A binder for the KTSC domain-containing protein of Acinetobacter has to solve a problem of mixed chemistry. Across the strands and loops of this site, aromatic rings lie among charges of both signs, and covering the rings risks stripping water from polar groups that then need new partners.

The target sequence was: MRIIIIFISAFFCNISFAQMDCGPYKVESIQPSTTDILVRFKSNNGSLFWKKIGDYSNPATKPYLALLMQAFAMNKNIVIRYLPDSYTCDSTDFYNIPMMVNLSKS

The starting design, a helical minibinder of 74 residues, was: DDEDDEDFAARMYRVAQRKGVSDEAFQKLFKEGLKALRRRAIKEGVDEDDPRALRKALRDFMLEKGYITEAEAQ

Folding the sequences together gives this model.
Amino acid sequence: MRIIIIFISAFFCNISFAQMDCGPYKVESIQPSTTDILVRFKSNNGSLFWKKIGDYSNPATKPYLALLMQAFAMNKNIVIRYLPDSYTCDSTDFYNIPMMVNLSKS
Amino acid sequence: DDEDDEDFAARMYRVAQRKGVSDEAFQKLFKEGLKALRRRAIKEGVDEDDPRALRKALRDFMLEKGYITEAEAQ
């Protein structure tokens, strides 16, 4: 029993959650629809792309929107985090949802 | 007329969503469409910075695959 538990624990210990921080971005446009919210970001090199920040059933969607509205109004930087660490940041993505949105003063 | 490729993609996403295409399926299709456009630009010398050329290629691809109608592609 103990040996089996140890092997199972050792097997799962190698699982890691790699992540990618994307940005800094400016918010260019915010588009709520009946089902979800798309936001257009602008990178430092001027590239523009849409990200889906969530649907209305996701409890994170409203906190994300609140930060993104502030960033839009104040022209402040946003960093968004995705899984995995191989995520292509400067891309339009209608499928993956950010795991974190960070508004910073600069 | 003033719609760029990313705005066109967002409009096509809304059409596909209303037709019941999953987000994952549309994202895969969108990425394959961009890849095909990039290959065509290399092979045929299409200017990737010409927004009308890129938008036309995405529209034609979506029409060919049957994901949009001619009216929806306007």

However plausible they seem, all the structures and binding effects described here were computed, and none was measured. Each round made changes to the binder's parent sequence, meaning the best design up to that point.

Round 1 combined D4S, E6D and G33S. Binder Asp4, in the opening loop, had formed a salt bridge with target Arg40, while Glu6 in helix 1 had hydrogen-bonded to target Trp50 and Thr92. Gly33 in helix 2 had no lasting contact. When these changes were applied, contact with the target was predicted to strengthen, and all three were kept. Ser4 hydrogen-bonded to target Arg40, while Asp6 took over the salt bridge and lay against target Leu48, Phe49 and Trp50. Binder Arg14 also gained a hydrogen bond to target Gln31. The shorter acid may have fitted better beside the strands, though its effect was not isolated.

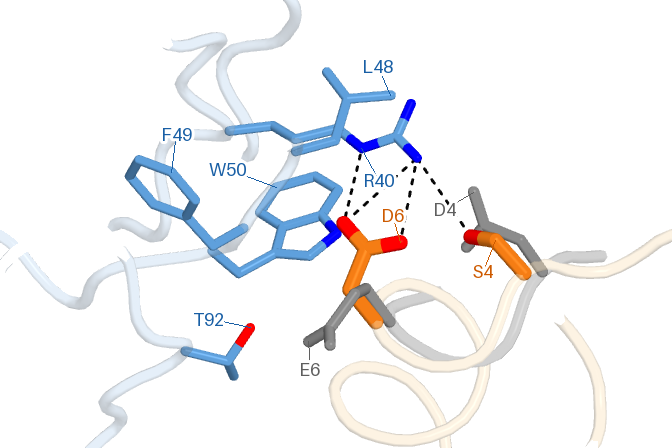
E6D and D4S beside target Arg40, Leu48, Phe49 and Trp50, with old side chains gray, new ones orange and target residues blue. The close-ups each come from a single predicted structure, whose polar contacts are dashed; only those that persist from model to model count as bonds in the text.

Round 2 made L29T in helix 2 and I68V in a loop, neither at a steady point of contact. With these changes, the modelled binder held the target more firmly, and it became the parent sequence. The new residues also stayed clear of the target, and binder Ala9 lost its contact with target Phe94, so the interface did not explain the gain.

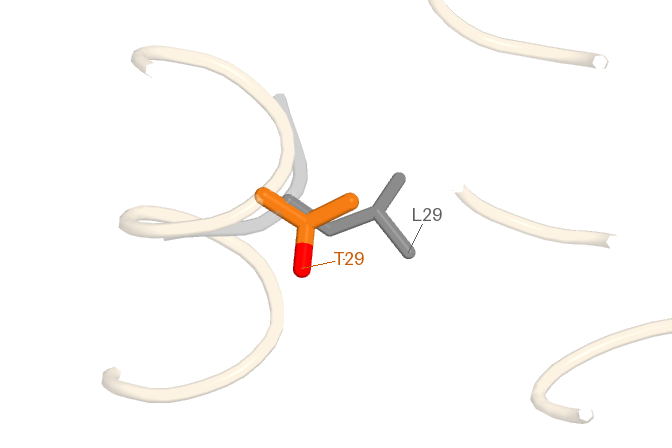
L29T, with no target residue near enough to draw.

Round 3 tried S4E, D7N and Y13F. Binder Ser4 had hydrogen-bonded to target Arg40. In helix 1, Asp7 had paired with that arginine and hydrogen-bonded to target Trp50, while Tyr13 had touched target Leu38 and Phe94 and hydrogen-bonded to Lys52. On this prediction, the changes would make binding far weaker. No reliable placement of the binder emerged. Removing the aspartate's charge and the tyrosine's hydroxyl may have deprived both basic target residues of partners.

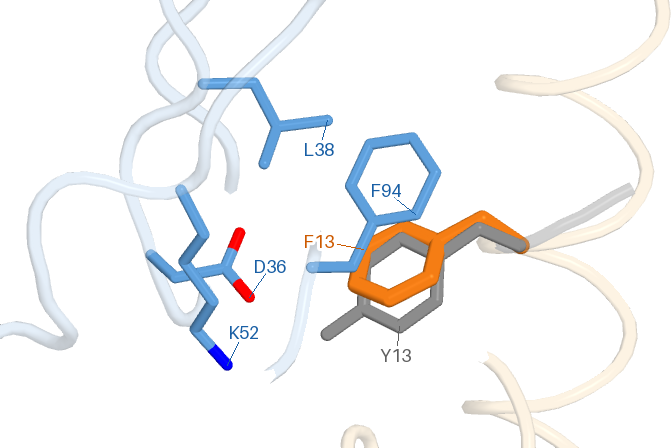
Y13F overlaid on the earlier pose, near target Asp36, Leu38, Lys52 and Phe94.

Round 4 paired R14S with Q27R. Binder Arg14, in helix 1, had formed a salt bridge with target Asp36, hydrogen-bonded to Gln31 and Ser33, and leaned on Leu38. Binder Gln27, in helix 2, had hydrogen-bonded to the target backbone at Thr92 and Phe94 and touched Asp93 and Tyr95. With this pair, the computed complex seemed far more loosely bound, and its geometry was uncertain. Serine was probably too short to span arginine's network, although either change could have been responsible.

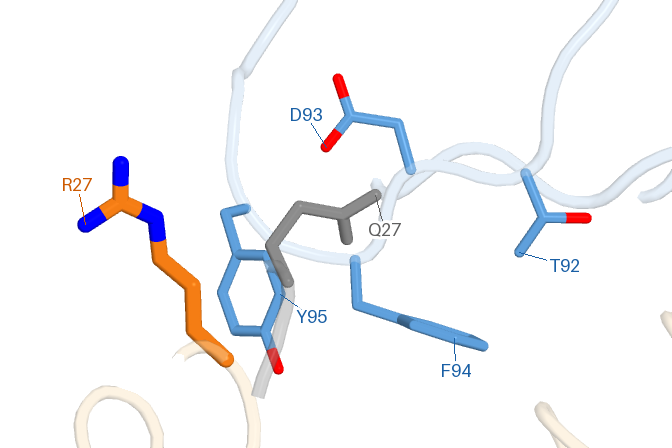
Q27R beside target Thr92, Asp93, Phe94 and Tyr95.

Round 5 introduced E24K and Q27N in helix 2, where Glu24 had rested on target Tyr95 and Gln27 had bonded to the neighboring backbone. When both were applied, predicted binding remained about the same, and the parent sequence stayed. Both new residues touched target Tyr95, but the backbone hydrogen bonds disappeared, suggesting that they were dispensable in this setting.

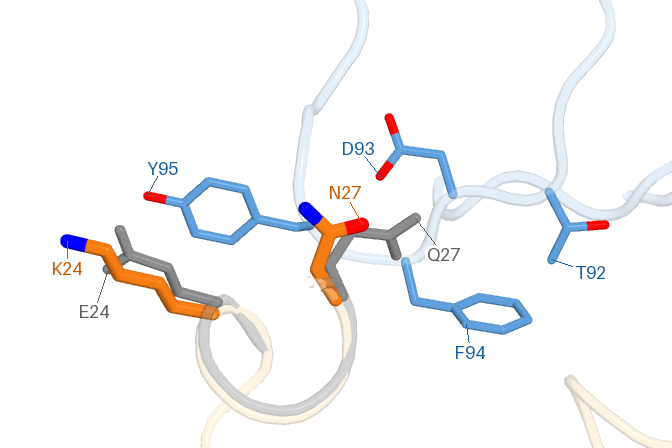
Q27N and E24K beside the target loop from Thr92 to Tyr95.

Round 6 brought together D6I, D23P and F30M. Binder Asp6 had paired with target Arg40. In helix 2, Asp23 had paired with target Lys52 and touched Tyr95, and binder Phe30 had touched target Thr92. With these changes, the binder was predicted to hold the target far less firmly, and it could not be placed with confidence. Neither isoleucine nor proline can form a salt bridge, so the loss of both acids was a likely cause.

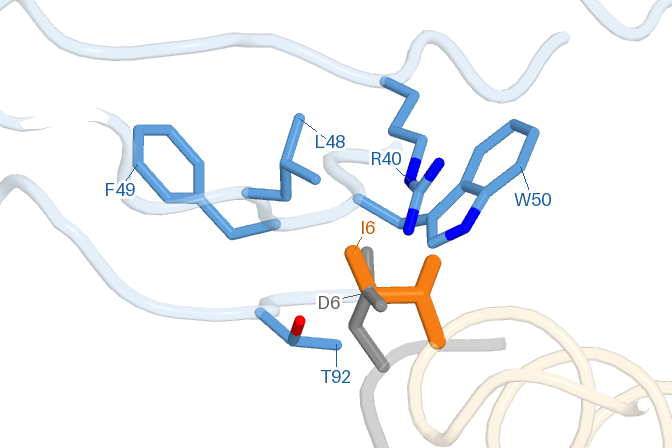
D6I overlaid on the earlier pose, near target Arg40, Leu48 and Trp50.

Round 7 used D6V and Q27Y, replacing an acid paired with target Arg40 and the amide that met the target loop. On this prediction, the changes would make binding much weaker. No dependable bound arrangement was found. Valine could not answer the arginine's charge, and tyrosine may have crowded the loop.

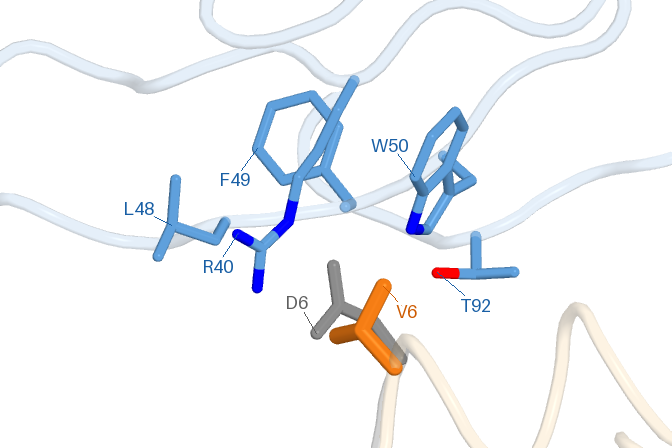
D6V overlaid on the earlier pose, near target Arg40, Phe49 and Trp50.

Round 8 made D6S, Y13F and E24W, at residues whose target partners had included Arg40, Lys52 and Tyr95, respectively. With these changes, the modelled complex seemed far more loosely bound, with no trustworthy geometry. As in round 3, an acid facing target Arg40 was lost together with the binder's Tyr13 hydroxyl, so their costs could not be separated.

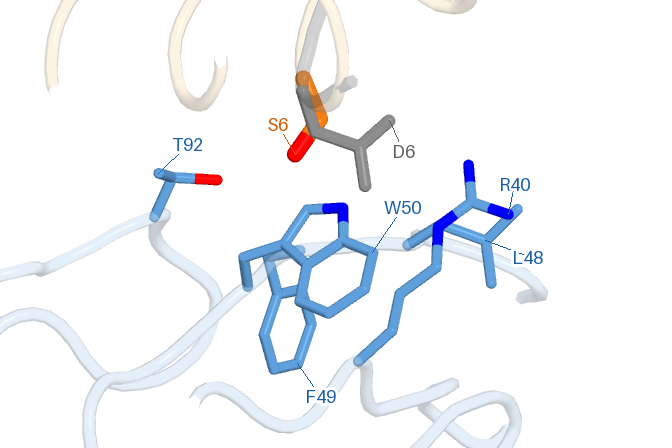
D6S overlaid on the earlier pose, near target Arg40, Trp50 and Thr92.

Round 9 altered helix 2 with D23S, Q27N and A41L. Asp23 had paired with target Lys52, Gln27 had bonded to the target loop, and Ala41 had no steady partner. When these changes were applied, contact was predicted to weaken greatly. Ser23 hydrogen-bonded to target Lys52, and Asn27 to target Asp93 and the Phe94 backbone. Farther away, binder Asp6 lost target Arg40, Leu48 and Phe49 and bonded to Thr92, suggesting a shift that the new hydrogen bonds did not repay.

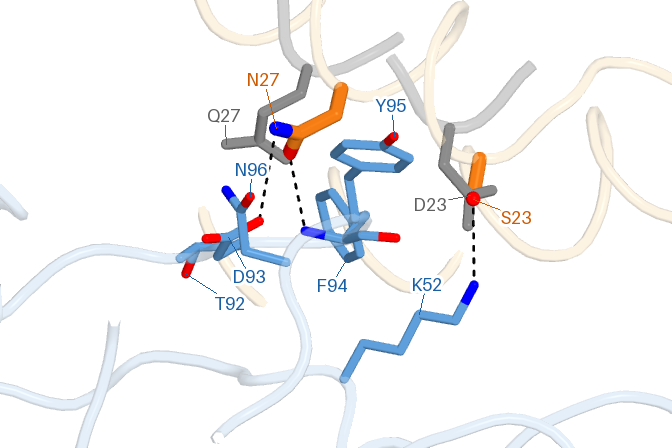
Q27N and D23S beside target Lys52, Asp93, Phe94 and Tyr95.

Round 10 combined R14E, D23N and Q27R, at residues that had engaged the target's Asp36, Lys52 and loop backbone, respectively. With these changes, the binder was expected to hold the target far less firmly, and its position was unresolved. Both salt bridges were forfeited, and binder Glu14 would probably have repelled target Asp36.

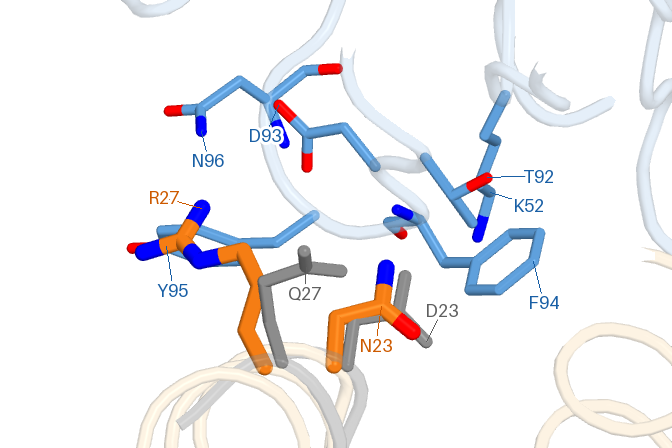
Q27R and D23N overlaid on the earlier pose, near target Lys52, Phe94 and Tyr95.

Round 11 made K43A in helix 2 and M62L and E64G in helix 3, none at a steady point of contact. On this prediction, the changes would make binding stronger, and the variant became the parent sequence. The new residues made no lasting contacts either, although binder Ala9 again touched target Phe94. The helices may have settled differently, but the contacts gave no clear cause.

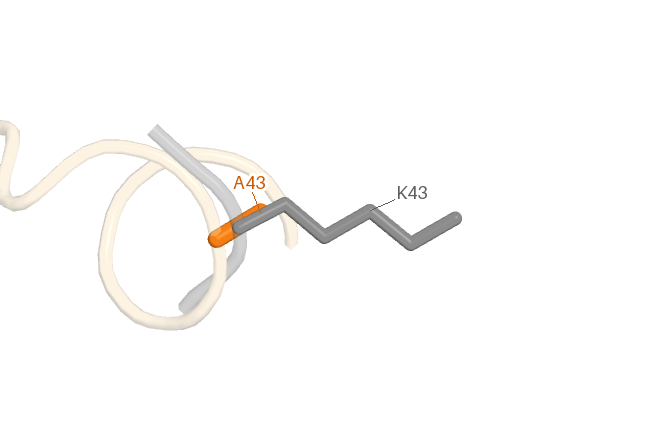
K43A, with no target residue near enough to draw.

Round 12 paired D23S with E24K. Both binder acids had touched target Tyr95, and Asp23 had formed the salt bridge to target Lys52. With this pair, the computed complex seemed more loosely bound. Both new residues still touched the ring, but Ser23 offered target Lys52 only a hydrogen bond, and binder Tyr13 left that lysine for target Asp36. Since E24K had been tolerated in round 5, the lost salt bridge was the likelier cause.

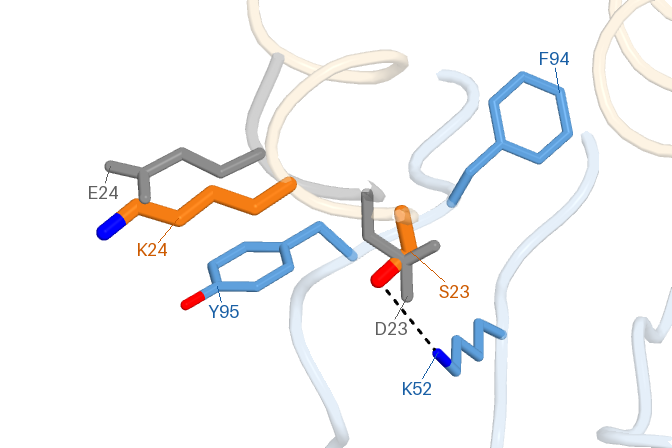
D23S and E24K beside target Lys52, Phe94 and Tyr95.

Round 13 tried Y13L, R14N and Q27L. On the target, the tyrosine had met Leu38, Lys52 and Phe94, the arginine had met Asp36 and its neighbors, and the glutamine had met the loop backbone. When these changes were applied, contact was predicted to weaken sharply, leaving no credible docked structure. The replacements probably lacked the reach and polar groups to serve those partners.

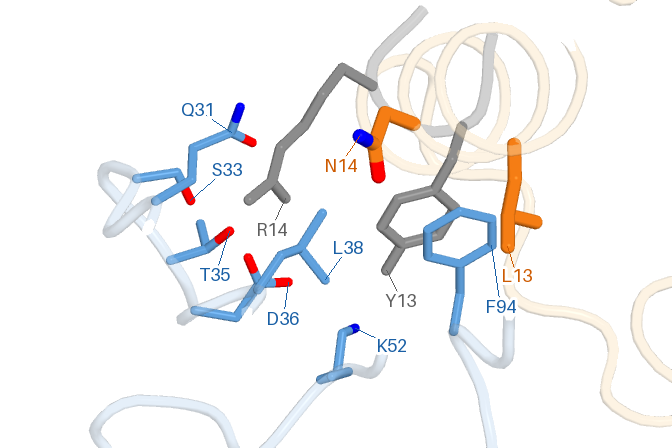
Y13L and R14N overlaid on the earlier pose, near target Gln31, Asp36, Leu38, Lys52 and Phe94.

Round 14 made D23S and E24K, at the acids facing target Lys52 and Tyr95, together with A71E at a loop position without steady contact. With these changes, the modelled binder held the target less firmly. Contacts shifted as in round 12 and binder Glu71 found no partner, again pointing to the missing salt bridge.

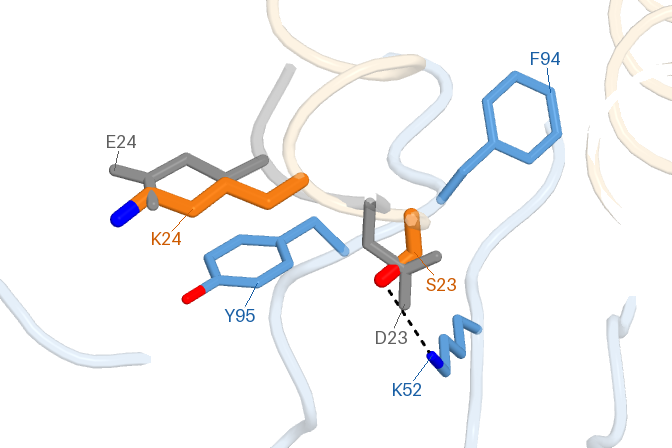
D23S and E24K near target Lys52, Phe94 and Tyr95.

Round 15 applied D47K and D50S to binder loop residues that had no lasting hold on the target. On this prediction, the changes would make binding weaker. Neither replacement gained a steady contact. Binder Asp6 lost a hydrogen bond to the backbone of target Phe49, and binder Tyr13 gained one to target Asp36, an exchange that did not readily explain the result.

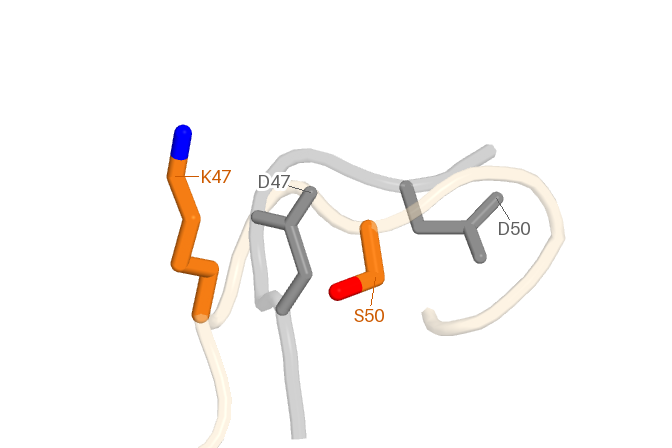
D47K and D50S, with no target residue near enough to draw.

Round 16 combined D6E and D7E, lengthening both acids paired with target Arg40, with Q27K opposite the target loop. With these changes, the predicted complex seemed far more loosely bound. Both salt bridges survived, but Glu7 lacked the hydrogen bond to target Trp50, Glu6 missed target Phe49, and Lys27 kept only target Tyr95. Binder Glu24 and Phe30 also lost their contacts. Preserving charge pairs was apparently not enough, although the longer acids and the lysine were not tested apart.

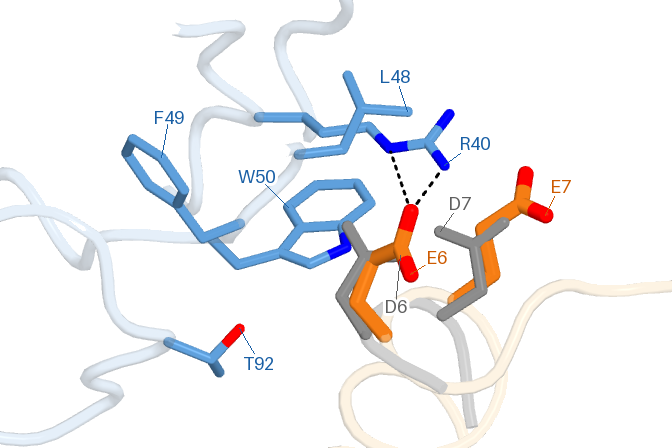
D6E and D7E beside target Arg40, Leu48, Phe49 and Trp50.

Round 17 made D5Y in helix 1 and L34E in helix 2, where neither old residue had a steady partner. When both were applied, predicted binding persisted roughly unchanged, and the parent sequence stayed. Some contacts rearranged elsewhere, but neither new side chain engaged the target, which probably explained the tolerance.

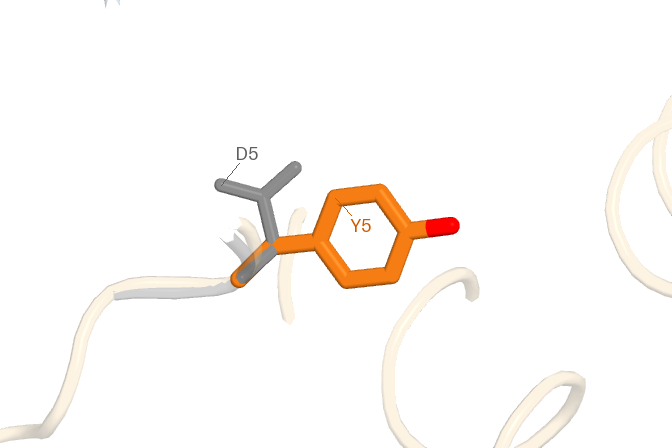
D5Y, with no target residue near enough to draw.

Round 18 joined D23S and E24K, opposite target Lys52 and Tyr95, to L37A at a helix 2 position outside the interface. With these changes, the binder was predicted to hold the target less firmly. Ser23 again made a hydrogen bond in place of the salt bridge, and binder Ser4 and Asp6 both released target Arg40. Either loss could have contributed.

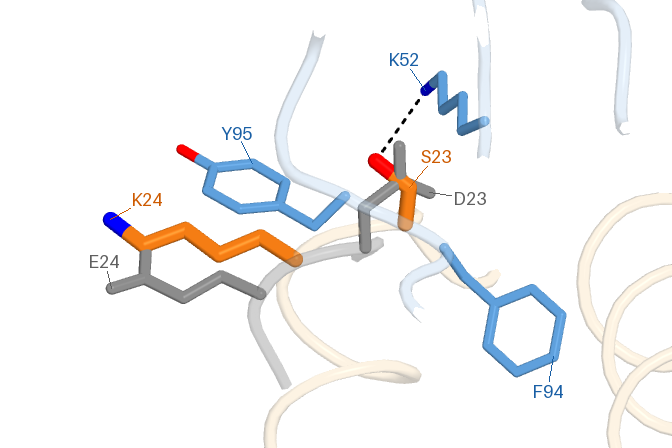
D23S and E24K with target Lys52, Phe94 and Tyr95.

Round 19 paired D23S, at the salt bridge to target Lys52, with A41F, at a position without steady contact. On this prediction, the changes would make binding weaker. Ser23 hydrogen-bonded to the lysine, binder Phe41 found no partner, and binder Asp6 lost target Leu48 and Phe49. Every variant carrying Ser23 had fared worse, suggesting a need for negative charge there, though D23S was never tested alone.

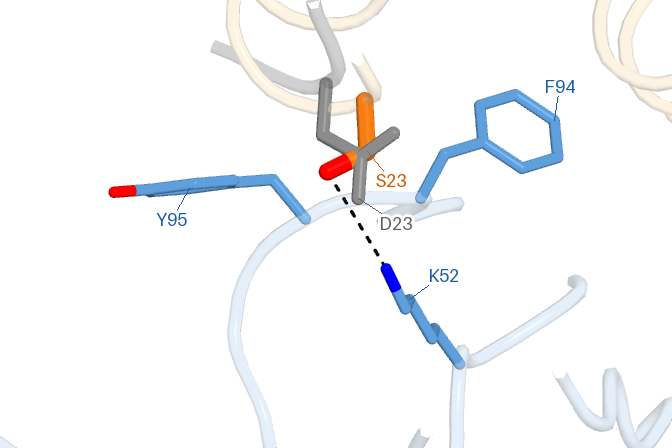
D23S beside target Lys52, Phe94 and Tyr95.

The best design was the product of round 11, carrying D4S, E6D, L29T, G33S, K43A, M62L, E64G and I68V. It was predicted to bind far better than the starting design, and its interface was modelled with confidence.

Its sequence was: DDESDDDFAARMYRVAQRKGVSDEAFQKTFKESLKALRRRAIAEGVDEDDPRALRKALRDFLLGKGYVTEAEAQ

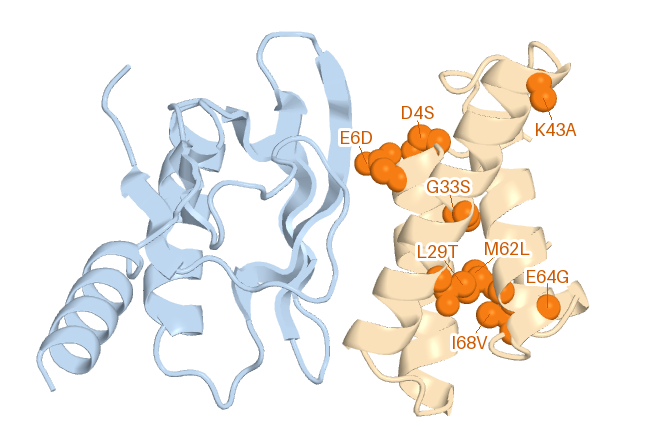
The whole final complex, with the target pale blue, the binder pale orange and side chains that differ from the start as orange spheres.

The predictions favored a binder that covered the target's aromatic rings while pairing the charges around them. In helix 1, this meant short acids at positions 6 and 7 for target Arg40, supported by binder Ser4, and a long, positive Arg14 for target Asp36, supported by binder Gln17. Binder Tyr13 supplied both a ring for target Leu38 and Phe94 and a hydrogen bond for target Lys52. In helix 2, the predictions favored an acid at position 23 for that same lysine and an amide at position 27, with glutamine the safer choice, while position 24 appeared more permissive. Binder Ala9, Ala10 and Phe26 covered target Phe94, and binder Phe30 met target Thr92, though none was varied on its own.

Changes outside the interface could move predicted binding either way. The combinations to avoid were those that removed the charges at binder positions 6, 7, 14 or 23, replaced Tyr13, or put a basic or hydrophobic side chain at position 27.